# Design review: a minibinder against ribosomal protein uL5c

The surface under review, on large ribosomal subunit protein uL5c, runs from a helix and its preceding loop, across strands bearing hydrophobic side chains, to a loop rich in lysine and arginine. A 71-residue minibinder covers it with its first two helices. All structures and binding outcomes here are computed predictions, and none comes from an assay.

Target sequence: MTERLKVVFQEKIAPKLIEKNRYKNKHQVPVIEKIVINRGLGNASQNTKILESSLNELTLIAGQRGVLTRSKKAIAAFKLREKTPVGVAVTLRGDRMYAFLDRLINLALPRIRDFQGINPKSFDGLGNYSLGLEEQLMFPEIDYDKIDQIRGMDISIITTAKKDSEGFQILKEFGMPFKE

Starting binder: GEEEFKEYLEFLIALSEVWLRLFPNDKDALKNGKEFIEDIMEDLEEIIEKEGSEIAKNAYIKFKEIYDSIQ

Here is the predicted structure of the unmutated complex.
Amino acid sequence: MTERLKVVFQEKIAPKLIEKNRYKNKHQVPVIEKIVINRGLGNASQNTKILESSLNELTLIAGQRGVLTRSKKAIAAFKLREKTPVGVAVTLRGDRMYAFLDRLINLALPRIRDFQGINPKSFDGLGNYSLGLEEQLMFPEIDYDKIDQIRGMDISIITTAKKDSEGFQILKEFGMPFKE
Amino acid sequence: GEEEFKEYLEFLIALSEVWLRLFPNDKDALKNGKEFIEDIMEDLEEIIEKEGSEIAKNAYIKFKEIYDSIQ
């Protein structure tokens, strides 16, 4: 069974983009490559129970278990001396990616308090989009009665686009509710 | 400072122990834990070699014990 948004992309979004942007063939059409969901755990001696809670909630939201991470972009010679933060992250591809995107757009984002749209300028110059959510409760998989603390997450949508205008166009066609 | 560095290493040790306790029989989780510890031990080896840090030496011993406990 193919995910709804995967079918929508193949049958409606990609042909529309080919026509509008005059790509030579369907292989030139940018696609969403992966979605990375990250939760920080900090860098100091804290209660390690936050690892279990953060990981469990991330697993419920993403549909797969996350991994322990340390910052990948340490510039100094010794990452440990900089006390780089640790986190848990999950990388979604394929069907799980489209399923998550569908839930993000149609179930989670509409539940944001006083929601007026996501920032259309949160692209990195290469067509990749970043979104911070302040509360895990936006996702229906999270039971209000079972949480220990309200926590957010960072969502990165990585595309094969070469510039932000293409990334914006693709995400808008998927239904991302950008602020006007 | 050196005290903050020691606290950071103790935090990473505790996280590694909790991770392995949560997933004692999960092959993929154990691999992730091993890789997490390996990365830390490599950094510690450089610090020990270049600085001779006793804090780093003590942490290395603890990480090695955890690492060797993984099947």

Each candidate is compared with the parent sequence, the best design up to that point. Substitutions are always in the binder.

## Around the target's helix and strands

The first candidate changes D to Q at position 28, in helix 2, which does not alter predicted binding. D28 only grazes target R65, and Q28 finds no lasting partner, so the charge appears to contribute little. The parent stays.

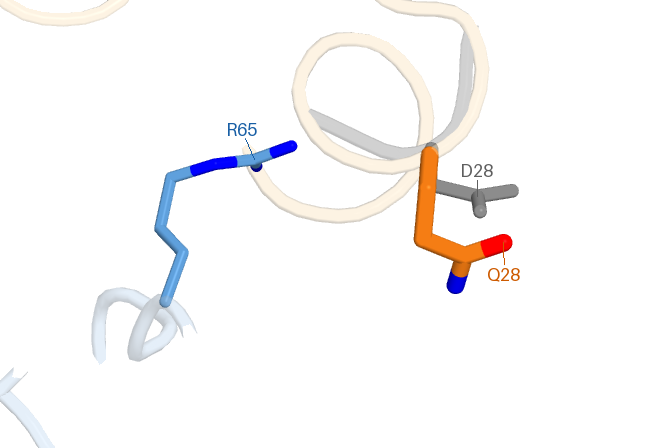
D to Q at position 28 beside target R65, with the old side chain gray, the new one orange and target residues blue. In every panel, a dashed line is a polar contact in that particular model; the description keeps to bonds found in a majority of the models.

For A to F at position 14 with W to F at position 19, both in helix 1, the prediction is impaired binding. F14 reaches target N47 and T48, where alanine only brushed T48. However, W19 spans target L51, L55, V67 and L68, and the smaller F19 keeps only L68. Lost hydrophobic coverage is a plausible cause, though neither substitution is tested alone. Both are dropped.

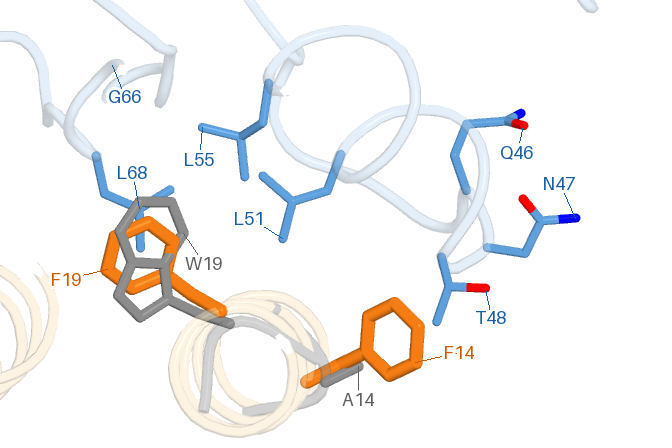
A to F at position 14 and W to F at position 19, with target N47, T48, L51, L55 and L68.

With F to Y at position 11, the binder is predicted to perform on a par with the parent. The ring still lies against target G42 through S45 and V86, and tyrosine adds hydrogen bonds to the backbone of L41 and G42. Those bonds may merely repay the cost of taking a hydroxyl out of water. F11 is retained.

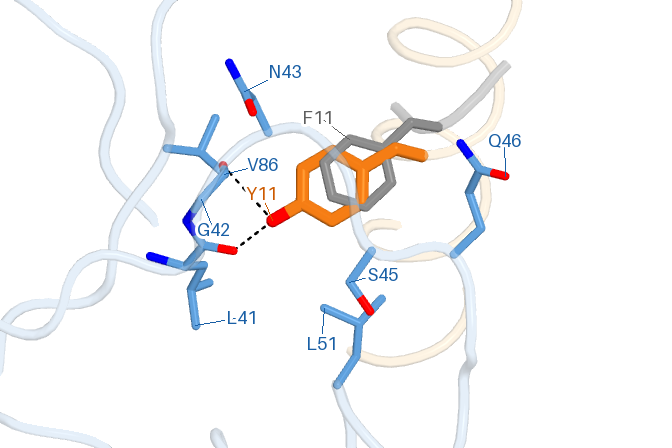
F to Y at position 11, with target L41, G42, N43, S45 and V86.

Changing E to Y at position 7 boosts predicted binding. Glutamate hardly reaches target S45, whereas tyrosine rests against Q46 and makes a backbone hydrogen bond with it. Binder E10 also gains a hydrogen bond to Q46, and the contacts of binder F11, L12 and L15 rearrange, so the benefit may extend beyond the ring itself. This candidate becomes the parent.

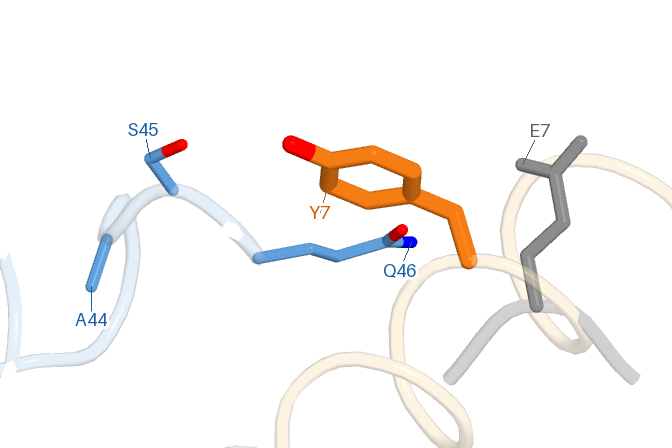
E to Y at position 7, with target A44, S45 and Q46.

For Y to T at position 7 with E to L at position 46, the computed result is unaltered binding. T7 all but loses target Q46, while L46, in helix 2, settles against target A77, which glutamate only skimmed. A loss and a gain may cancel, or neither may matter much. Neither is kept.

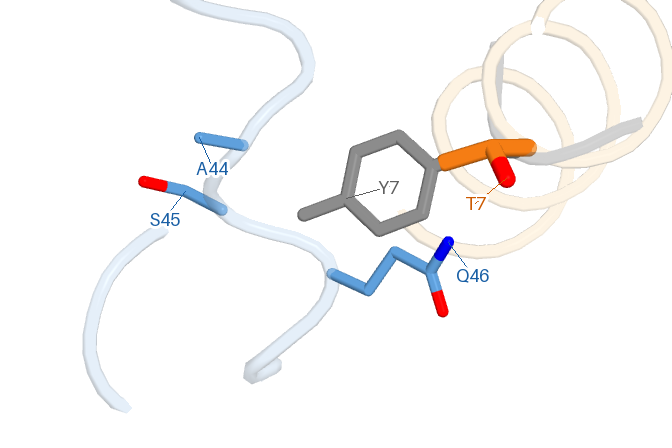
Y to T at position 7, with target A44, S45 and Q46.

## Helix 2 and the target's arginines

The form with I to E at position 47 is expected to bind about as well as the parent. It trades hydrophobic contact with target L80 for a salt bridge to R81. Both kinds of chemistry seem acceptable at this edge, and I47 stays.

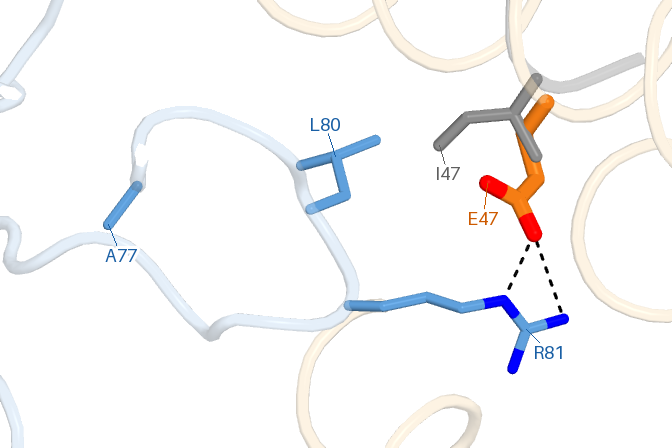
I to E at position 47, with target A77, L80 and R81.

Replacing A with D at position 29 reduces predicted binding. Alanine sits against target R65, and aspartate adds a salt bridge to it. Yet binder W19 and D26 lose their packing against that arginine, and Y7 loses its packing against target Q46. The new charge may disturb an arginine that is already well accommodated, so A29 is retained.

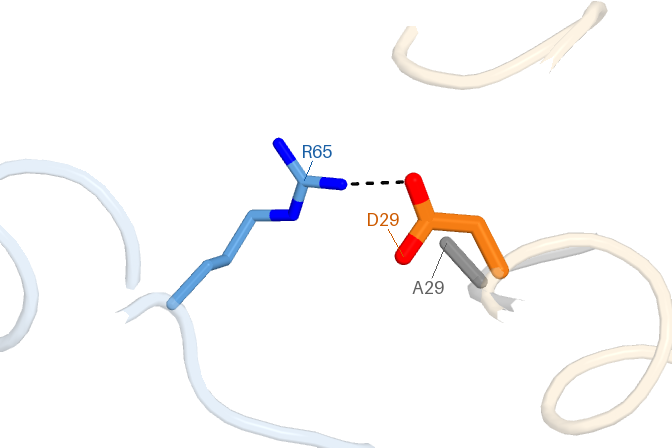
A to D at position 29, with target R65.

D to E at position 39 leaves modelled binding unaltered. Either acid forms a salt bridge with target R70, whose flexible side chain probably absorbs the difference in length. The parent is unchanged.

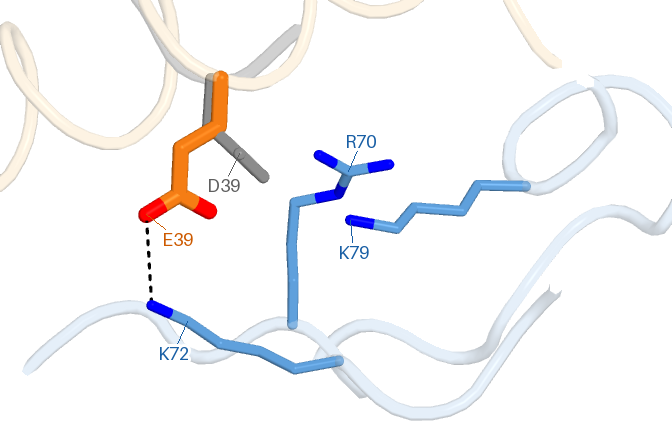
D to E at position 39, with target R70, K72 and K79.

## Along helix 1

With L to N at position 15, the binder is predicted to perform far worse than the parent. Leucine lies against target L41 and L68, in the hydrophobic middle of the site. With asparagine, no reliable bound arrangement emerges, so its contacts cannot be described. A polar amide is probably costly to bury between these leucines. L15 stays.

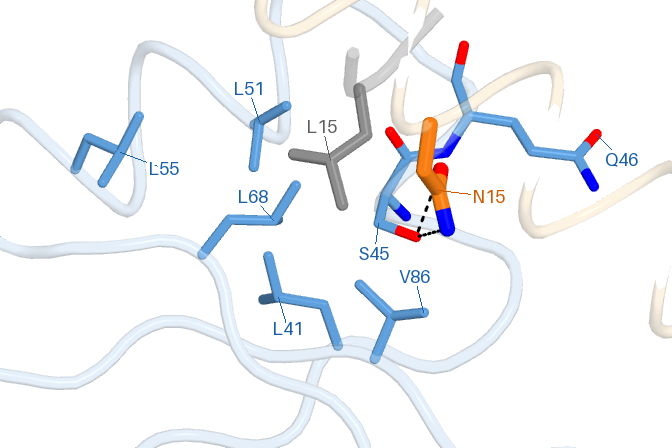
L to N at position 15, with target L41, L51, L55, L68 and V86.

Changing L to Y at position 9 boosts predicted binding. Leucine contacts target L80, whereas tyrosine makes only a glancing contact with R70, which hardly explains the gain. The larger changes are nearby: binder Y8 gains a hydrogen bond to R70, and L80 exchanges binder F5, Y8 and I40 for E46 and E51. The benefit may therefore come from reseating this target loop. Y9 joins Y7 in the new parent.

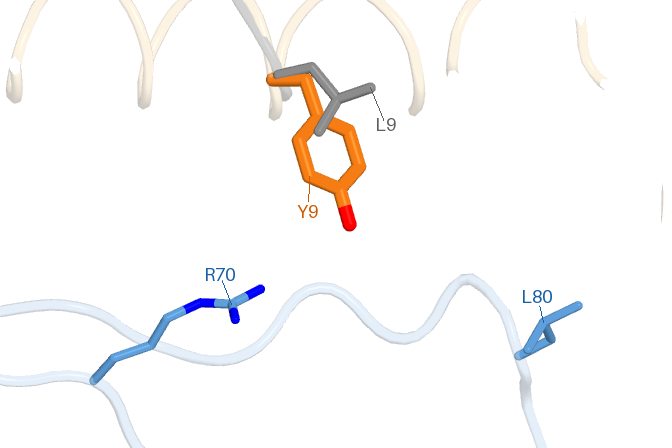
L to Y at position 9, with target R70 and L80.

For F to L at position 11 with R to Y at position 21, the prediction is impaired binding. Leucine keeps target V86 and picks up N47, but gives up the ring's contacts with L41, G42, N43 and L51. Y21 has no stable partner, whereas R21 forms a salt bridge with target E52. Binder E2 and F5 also lose target R81. Either substitution could be responsible, and both are dropped.

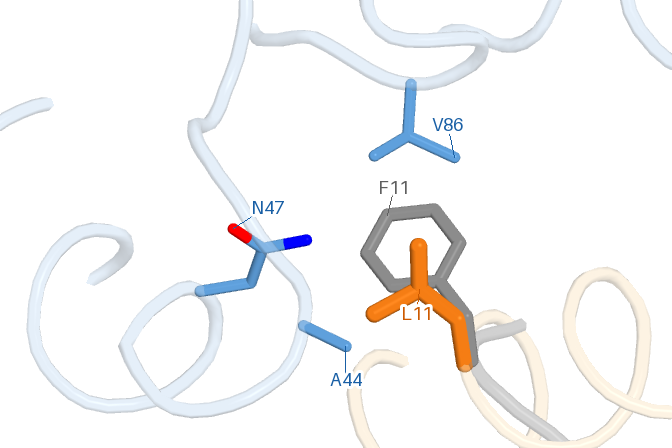
F to L at position 11, with the old binder overlaid on the new pose and target A44, N47 and V86 drawn.

The candidate with L to F at position 12 and R to Q at position 21 is predicted to bind far worse than the parent. F12 extends beyond target V86 to R70 and P85, and Q21 loses the salt bridge to E52. The binder shifts, breaking its contacts with target R81 and the hydrogen bond from Y8 to the backbone of target T84. The ring may wedge the surfaces out of register, but its effect cannot be separated from the lost charge. The parent stands.

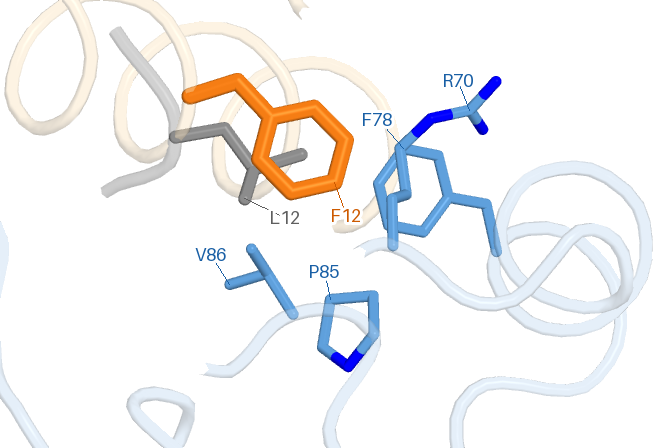
L to F at position 12, with target R70, F78, P85 and V86.

Combining L to I at position 12 with L to F at position 15 reduces predicted binding. I12 still meets target V86, and F15 adds L55 and V88 to the leucine's partners, L41 and L68. Meanwhile, binder Y7, E10 and A14 lose contacts with target Q46. Extra bulk or altered branching may lift helix 1 from that loop, so both leucines stay.

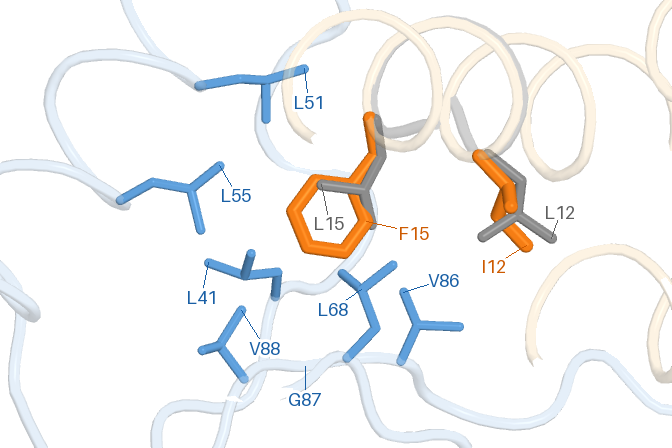
L to I at position 12 and L to F at position 15, with target L41, L55, L68, V86 and V88.

## The rims near target Q46 and R65

For Y back to E at position 7 with F to Y at position 23, the prediction is improved binding. E7 is only marginally in touch with target Q46, giving up the tyrosine's contact with N43 and its hydrogen bonds to the backbone of A44 and Q46. Y23, in the loop after helix 1, rests against target R65 as phenylalanine does. These contacts do not explain the gain, and neither substitution can take the credit alone. Y7 evidently is not essential in this background, despite helping earlier. This candidate becomes the parent.

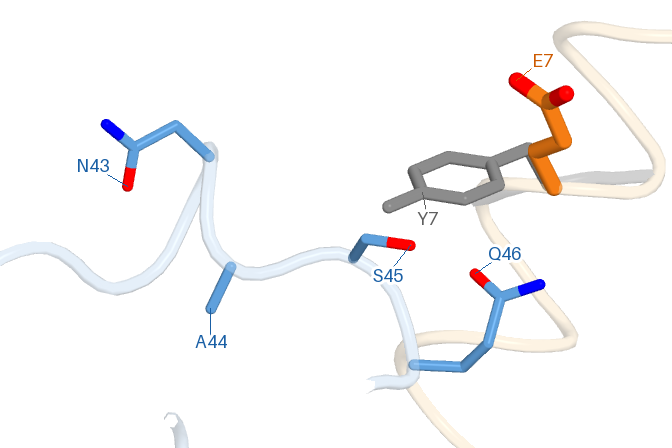
Y to E at position 7, with target N43, A44, S45 and Q46.

With K to E at position 31, the binder is predicted to perform worse than the parent. Neither side chain holds a contact with the target. Elsewhere, binder Y8 gains target N43 and binder A14 loses Q46, which offers no clear explanation. K31 is retained.

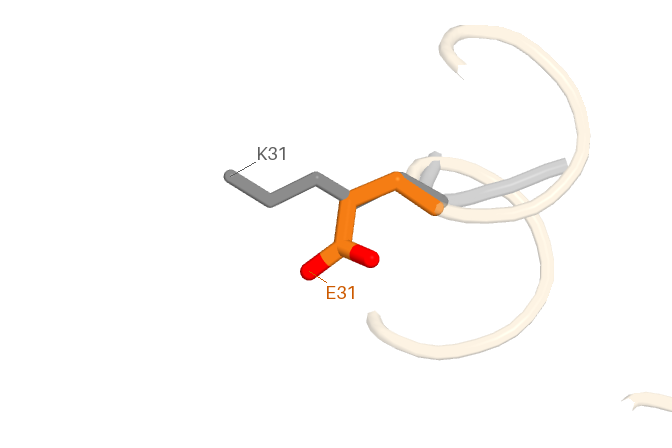
K to E at position 31, with no target residue close enough to draw.

## What the target wants

The best design carries L to Y at position 9 and F to Y at position 23, with position 7 back to its original glutamate. It is predicted to bind far better than the start, with a confidently modelled interface.

Best binder: GEEEFKEYYEFLIALSEVWLRLYPNDKDALKNGKEFIEDIMEDLEEIIEKEGSEIAKNAYIKFKEIYDSIQ

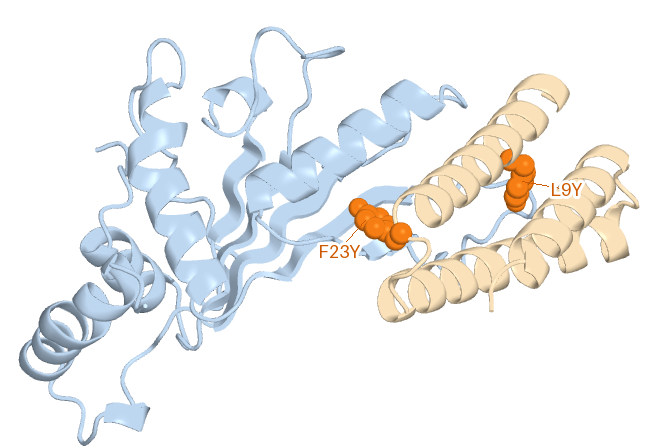
The whole complex, with the target pale blue, the binder pale orange and side chains that differ from the start as orange spheres.

The predictions favor a closely fitted hydrophobic center over target L41, L51, L55, L68 and V86. In the binder, that means an aromatic ring at 11, leucines at 12 and 15, and tryptophan at 19. The evidence is clearest for L15, since the unfavorable substitutions at 11, 12 and 19 all come in pairs. Binder Y8, N32 and F36 also sit in the interface but are never varied.

Around that center, the favored design places acids at 26, 39 and 43 against target R65 and R70, acids at 2 and 51 against R81, and arginine at 21 against E52. Tyrosine is favored at 9 and, less certainly, at 23. Positions 28 and 47 tolerate the changes tried, position 39 takes either acid, and the preference at 7 seems to depend on the rest of the sequence.

The predictions argue against asparagine at 15, aspartate at 29 and glutamate at 31, and more tentatively against enlarging the central leucines, shrinking F11 or W19, or removing R21. An added salt bridge or hydrogen bond is no assurance of better predicted binding, so each needs weighing against the contacts it displaces.